Engineer: The target is a DUF721 domain-containing protein from Inhella, possibly just one domain of it: MSGPRYLHRPLRPTVPAAVPVSQALQAHAGLVHLTQMAQAAQARLTTVKKGLPVSMHGSLVAGAVDEEGWTLLVTSAAAAAKLRQFQPQLQALLQARFGPGLLRIKRTV

The starting minibinder is: MEESEEDFEGESIDRILLRKLRRLMPKLIPRLRYLRRNGADEEEIKQIESILKKAVKRYREYASKLYQ

Predicted complex (target, then binder):
């Protein structure tokens, strides 16, 4: 695709005003946001592990962090059932450290 | 049969991050080609290339966790 926007127009070379700068900034911000999501999920998983017996730690996988809260994944039905018994206490522990949010417990393969 | 959380199978954060990166990265590549073809400032092209390199690095990191 050719267009009139390449170098035969030497009027404003310092800032690419003819190119949407906002898309590059949005991509950078998106990448920063993904990094923050990864760190937030790990920090919450670490916190939940402190509130649980070591025997349960191997069954846990970090899930999504979003505006509603955080998802904790478990690899077995038995672990999920036990975690649901602890859900209010784990949610309170997470809320005390990270602020308002719902702890969701879901299974994974 | 279904759990009270309405999902039998949840999605790990690593899988979610890979999906978001897969949507981000394809927008960057065609945009970079368009900018090069249309004579965009080399400084902006280098900025977008740097962002793409970082995105690829993070993609590999999350993928290695998921597929190990």

Where do they meet?

Analyst: Every structure and binding effect here is a computational prediction rather than a measurement. The binder's two helices lie against a helical stretch of the target that presents A24, A27, L31, L34, M37 and A38. Binder I13 nestles against target M37, A41 and A62, while backbone hydrogen bonds link binder I13 to target A62 and binder G10 to target R107.

Engineer: True or false: G39→A + E44→K weakens predicted binding.

Analyst: False; it hardly shifts. Binder loop position 39 stays clear of the target either way. In helix 2, K44 gives up the contact E44 makes with target V21, apparently at little cost. The starting design remains the current lead.

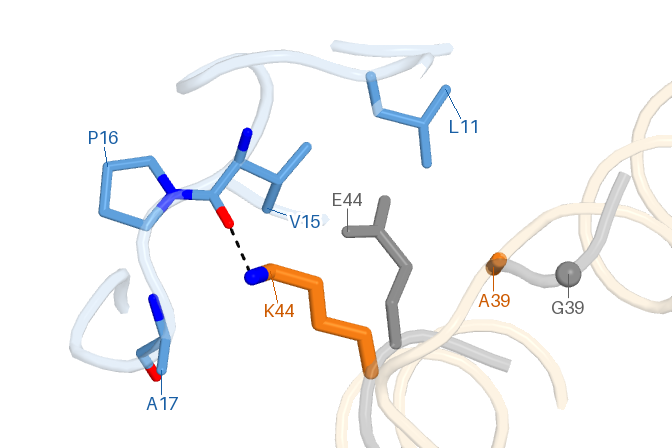
G39→A + E44→K near target L11, V15, P16 and A17, with old side chains gray, new ones orange and target residues blue. Each close-up shows one of several predicted models, with close polar atoms joined by dashes; only those that persist from model to model count as bonds in the text.

Engineer: Assess whether A55→Y, in helix 2, damages modelled binding.

Analyst: It doesn't; predicted binding is stable. Alanine only grazes target L31, whereas tyrosine rests against L34 and hydrogen-bonds to T35 and the backbone of both. Binder L24 loses target A27, however, which may offset the gain. The substitution is not kept.

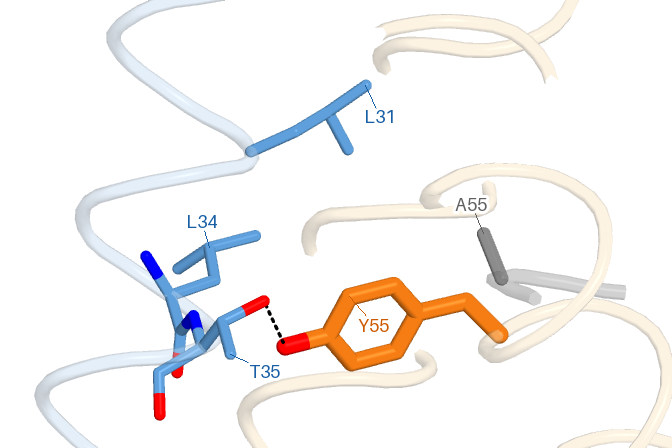
A55→Y with target L31, L34 and T35.

Engineer: After D7→P + F8→Y, does predicted binding go down?

Analyst: No, it stays level, so the current lead stands. In the binder's opening loop, D7 brushes target K106 and R107, and F8 leans on R107. Neither replacement holds a contact and the binder shifts, suggesting those contacts are dispensable.

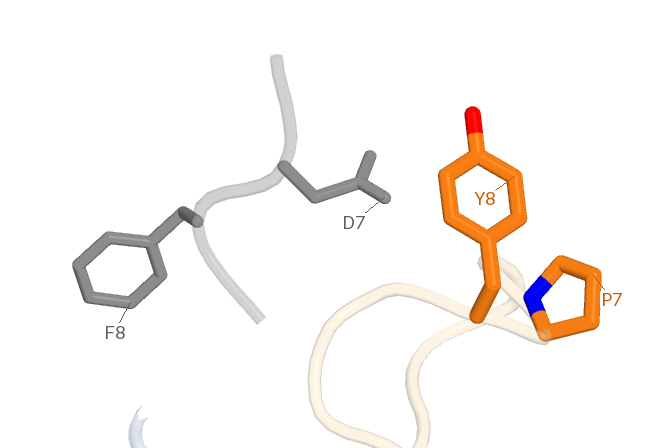
D7→P + F8→Y, with no target residue near enough to draw.

Engineer: How does E44→V change predicted affinity?

Analyst: It probably leaves it unchanged, and is not carried forward. Valine loses target V21, as lysine does, and binder L24 slips off target A27. Position 44 seems to contribute little.

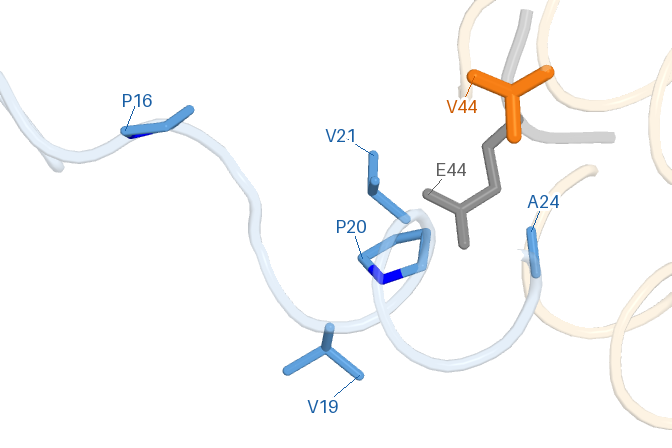
E44→V with target P16, V19, P20, V21 and A24.

Engineer: Would L17→V, in helix 1, be expected to bind less well than the current lead?

Analyst: No, it is predicted to bind better, and becomes the current lead. Leucine presses against target L34 and A38; the shorter valine only skims them, while binder I13 gains A38. Less bulk here may let the neighboring isoleucine settle in.

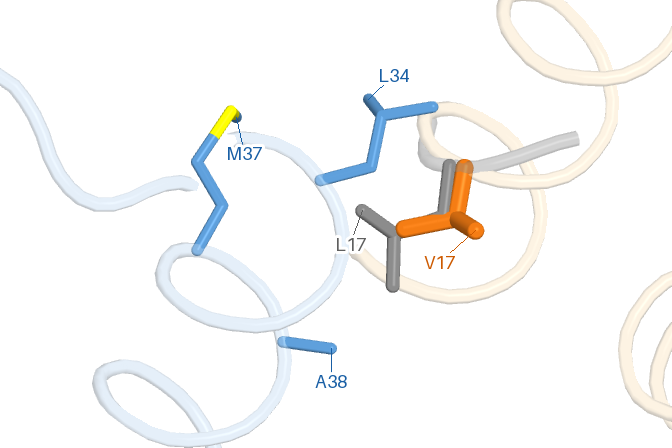
L17→V with target L34, M37 and A38.

Engineer: True or false: E9→Q + K20→L + L21→I weakens predicted binding.

Analyst: True, the prediction is weaker, and all three are dropped. In the current lead, binder E9 lies lightly against target R107, and K20 and L21 both meet target L34. The variant has no reliable placement, so I can't tell whether the lost charges or the altered shapes are responsible.

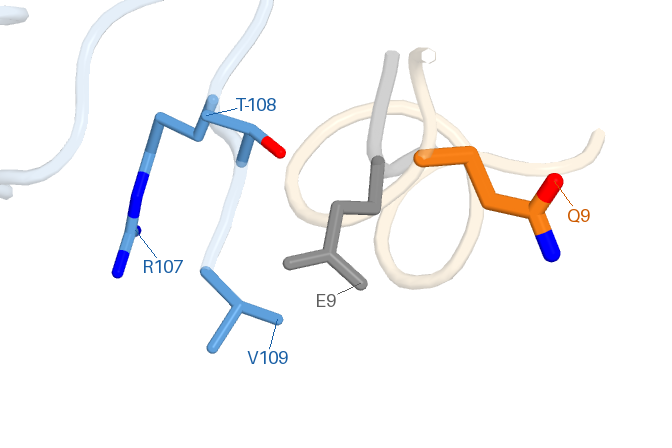
E9→Q with target R107, T108 and V109.

Engineer: Assess whether I45→Q + I51→V, both in helix 2, damages modelled binding.

Analyst: It doesn't; predicted binding improves greatly, giving a new current lead. Position 45 has no lasting target contact before or after. I51 meets target H28, but V51 reaches A24, L25 and H28 as the binder repositions. Binder I13, V17 and M25 gain target G63, L34 and L31 respectively, while I16 loses A64. The smaller valine may allow closer seating, though neither substitution is seen alone.

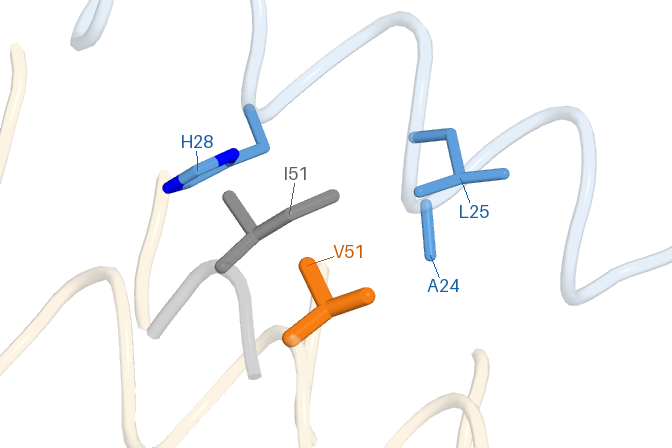
I51→V with target A24, L25 and H28.

Engineer: With Y62→W, in helix 2, does predicted binding fall?

Analyst: Yes, it goes down, and the tyrosine stays. Tyrosine rests on target A38, and the larger tryptophan adds T35. But the backbone hydrogen bond that binder G10 by now makes with target V109 disappears. In this setting, the bigger ring may disturb the loop's alignment.

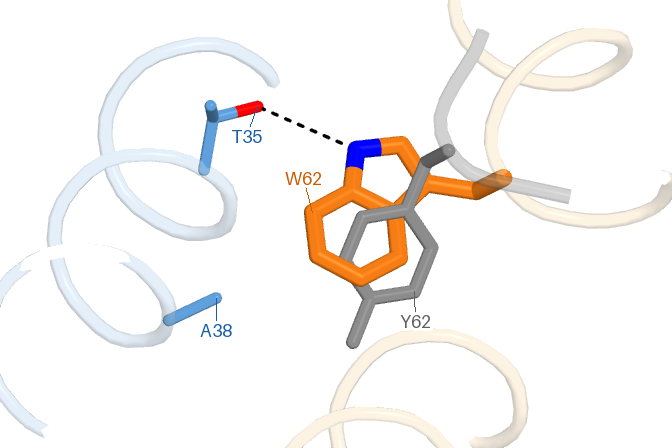
Y62→W with target T35 and A38.

Engineer: How does E6→K + D14→Y + Q47→E change predicted affinity?

Analyst: It probably raises it, and all three join the current lead. In helix 1, D14 only brushes target A38 and Q42, whereas the longer Y14 hydrogen-bonds to Q42. Position 6 stays unengaged, and 47 trades a faint contact with target V21 for faint ones with S22, A24 and L25.

The binder also moves. Its I13 exchanges target G63 for A64, its L24 and V51 gain A27, and its V17 and M25 lose L34 and L31. The new hydrogen bond is a plausible contributor, but isn't isolated.

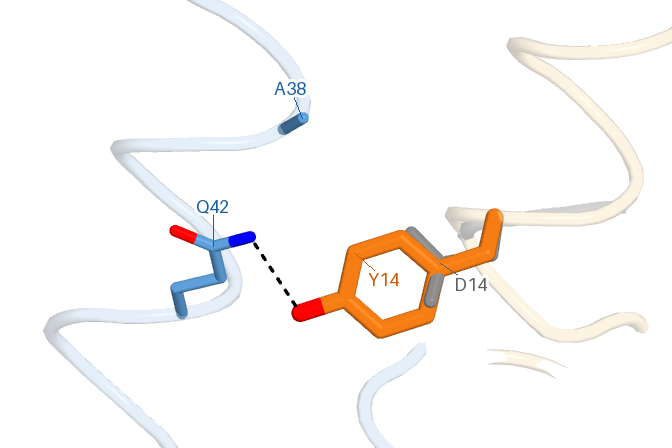
D14→Y with target A38 and Q42.

Engineer: Would K20→R + R58→L be expected to bind less well than the current lead?

Analyst: Yes, less well in the prediction, so neither is kept. R20 meets target L34 just as lysine does. In helix 2, R58 skims target L31, T35 and Q39, while leucine no longer reaches Q39. Binder K54 gains target L31, but I13 loses A64. A long, polar-tipped side chain may suit this partly polar edge better.

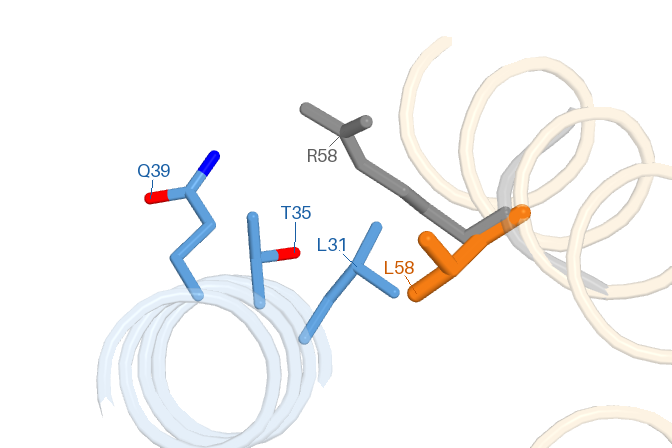
R58→L with target L31, T35 and Q39.

Engineer: True or false: E47→K weakens predicted binding.

Analyst: False; there is little computed change, and E47 stays. Lysine replaces light contacts with target S22, A24 and L25 by a firmer one with A24. Binder E44 also gains hydrogen bonds to target S22 and the Q23 backbone. Either charge seems acceptable at 47.

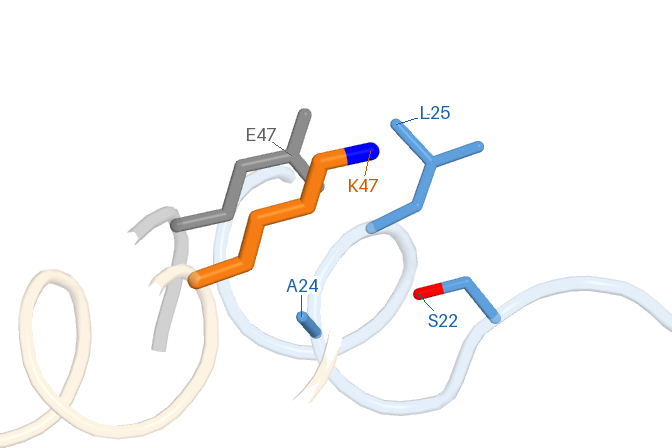
E47→K with target S22, A24 and L25.

Engineer: Assess whether R31→P + I48→Y + K65→T damages modelled binding.

Analyst: It does; predicted binding suffers badly, and the set is discarded. Binder P31 keeps target Q23 and adds P20. Y48 keeps A24 and adds P20 and V21, hydrogen-bonding to their backbone. Yet T65 loses the contact K65 makes with target Q42, and binder I13 loses A64. Proline lacks the backbone NH that a helix relies on and may distort helix 1, though the blame can't be apportioned.

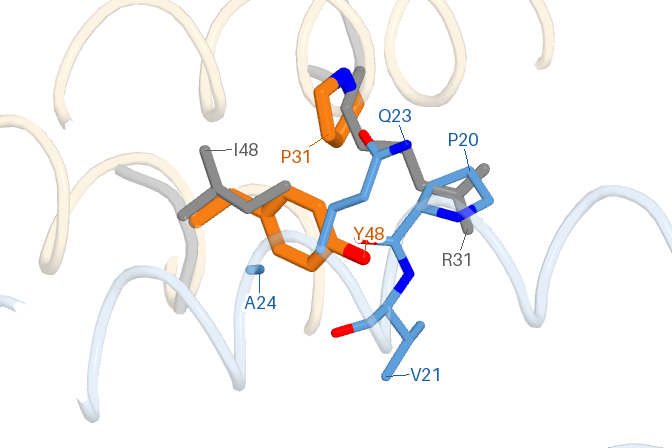
R31→P + I48→Y with target P20, V21, Q23 and A24.

Engineer: Does predicted binding drop after L24→I + Y62→W?

Analyst: No, it goes up instead, and this becomes the current lead. In helix 1, L24 meets only target A27, whereas I24 spans A27, G30 and L34, a shallow nonpolar patch that may suit its branching. W62 covers target L34 and T35 as well as A38. Binder E9 gains target K106 and V17 regains L34, while L21, I48 and A55 loosen from L34, A24 and L31 respectively.

Tryptophan alone lowers predicted binding in the earlier round, so its effect may depend on I24 or the intervening substitutions. It could also be a cost that I24 outweighs.

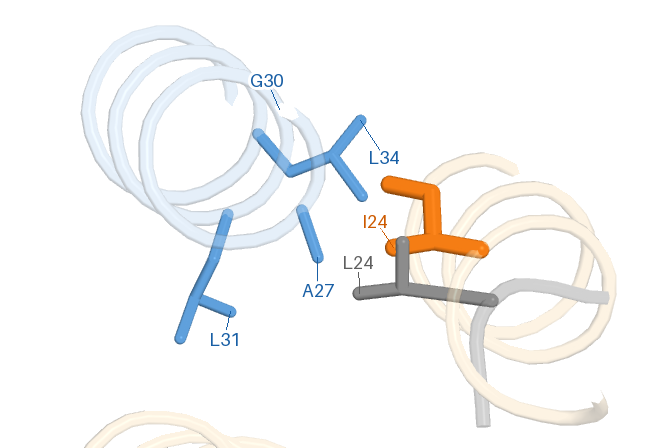
L24→I with target A27, G30, L31 and L34.

Engineer: How does K20→R + E42→P change predicted affinity?

Analyst: It probably leaves it unchanged, so the current lead holds. Arginine, like lysine, offers a long hydrocarbon stem to target L34, and binder position 42 stays off the target. That makes R58→L the likelier cause of the earlier decline with K20→R.

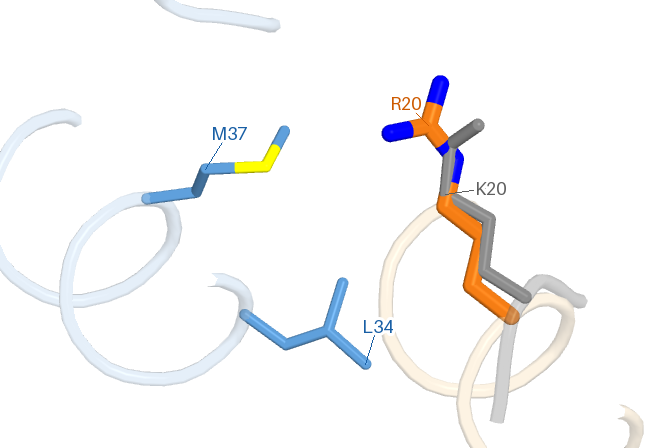
K20→R with target L34 and M37.

Engineer: Would E11→D + A55→E be expected to bind less well than the current lead?

Analyst: Yes, far less well by the prediction, and both are rejected. Binder loop residue E11 lightly contacts target A62, G63 and L73, and A55 grazes L31. The variant can't be placed with confidence. A carboxylate beside the nonpolar L31 could be costly, as could shortening residue 11, but both are inferences.

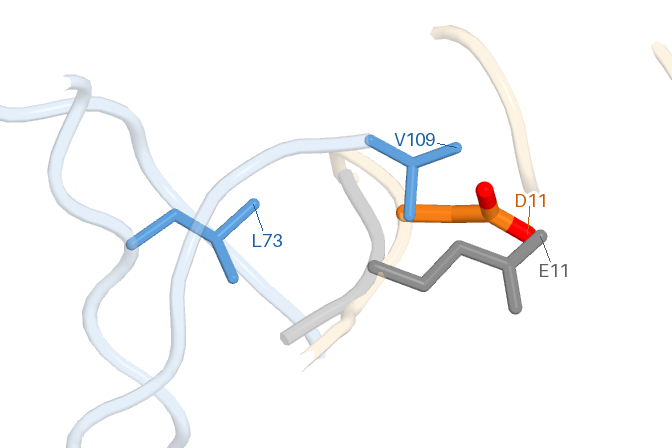
E11→D with target L73 and V109.

Engineer: True or false: S12→Q weakens predicted binding.

Analyst: True, it becomes much weaker in the model, so serine stays. This loop residue sits lightly against target V61, A62 and L73, while glutamine holds no contact. The binder shifts, its E9 loses the salt bridge to target K106, and its I13 loses A64. Glutamine may be too large for this spot beside the target's strands.

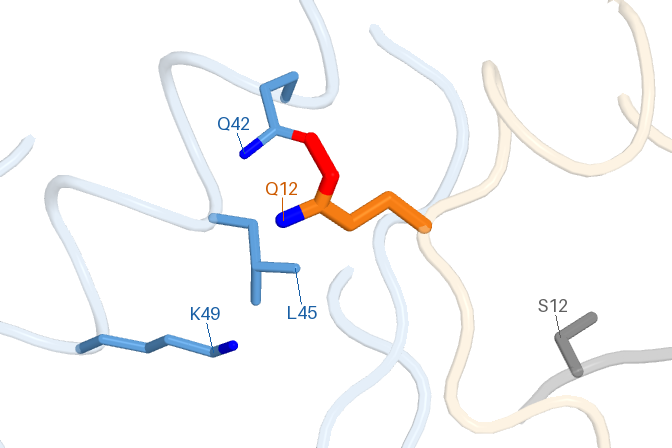
S12→Q with target Q42, L45 and K49.

Engineer: Assess whether K54→I, in helix 2, damages modelled binding.

Analyst: It doesn't; predicted binding holds steady, and the current lead is unchanged. Lysine skims target H28 and L31, and isoleucine sits more firmly on L31. That nonpolar pairing brings no evident benefit.

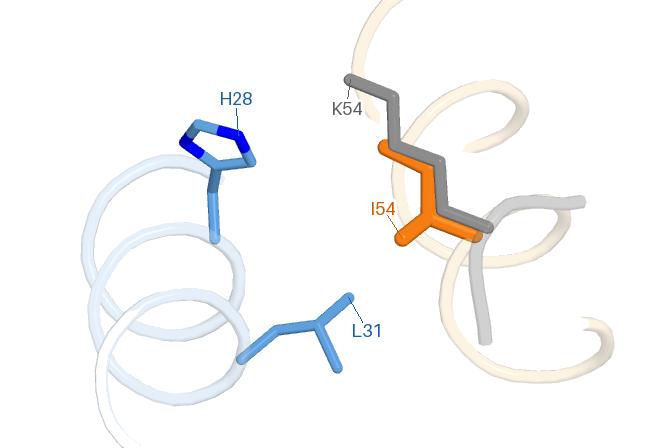
K54→I with target H28 and L31.

Engineer: After K20→R + L21→A + R58→L, is predicted binding lower?

Analyst: Yes, it falls sharply, and none is retained. In the current lead, binder K20 meets target L34, L21 brushes L31 and L34, and R58 lies on L31. The variant has no dependable docking arrangement, so its contacts offer no explanation.

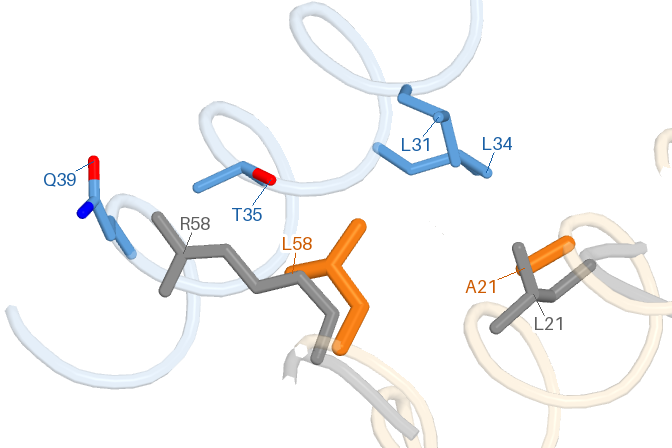
L21→A + R58→L with target L31, L34, T35 and Q39.

Engineer: How does L21→A + R58→L change predicted affinity with K20 left alone?

Analyst: It probably lowers it a great deal, so the decline doesn't require K20→R, and this pair is dropped too. A21 retains only a faint contact with target L34, while L58 still meets L31. Binder I24 and A55 gain target L31, but I13 loses A64 and W62 loses A38. Alanine may leave a gap that unsettles the helices, although the two substitutions aren't separated.

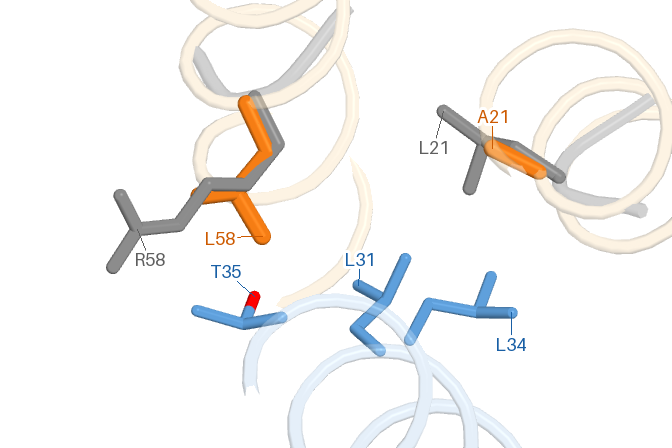
L21→A + R58→L with target L31, L34 and T35.

Engineer: Which design comes out best overall?

Analyst: The one carrying E6→K + D14→Y + L17→V + L24→I + I45→Q + Q47→E + I51→V + Y62→W. It is predicted to bind far better than the start, with a confidently modelled interface.

Its sequence is: MEESEKDFEGESIYRIVLRKLRRIMPKLIPRLRYLRRNGADEEEQKEIESVLKKAVKRYREWASKLYQ

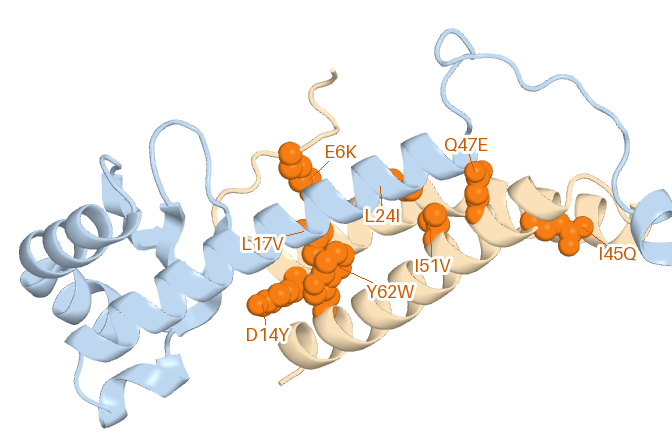
The whole final complex, with the target pale blue, the binder pale orange and side chains that differ from the start as orange spheres.

Engineer: What does this target want from a binder?

Analyst: The predictions favor compact, branched nonpolar side chains along the target's helical face. Binder I13 is central, contacting target M37, A38, A41, A62 and A64. Binder V17 meets target L34, I24 covers A27, G30 and L34, and V51 meets A27 and H28, with L28 alongside on Q23 and A27. Valine over leucine at 17 is the one improvement isolated to a single substitution.

Longer side chains complete the interface: binder K20 or R20 on target L34, R58 on L31, Y14 hydrogen-bonded to Q42 and, in this background, W62 over L34, T35 and A38. The predictions also favor preserving the loop, with binder E9 paired to target K106, a small serine at 12, and backbone hydrogen bonds from binder G10 and I13 to target V109 and A62.

They argue against glutamine at binder position 12 and, less certainly because these come in combinations, against replacing L21 or R58, shortening E11, or introducing proline at 31 or glutamate at 55. Extra contacts alone, as at 47, 54 and 55, bring no predicted gain.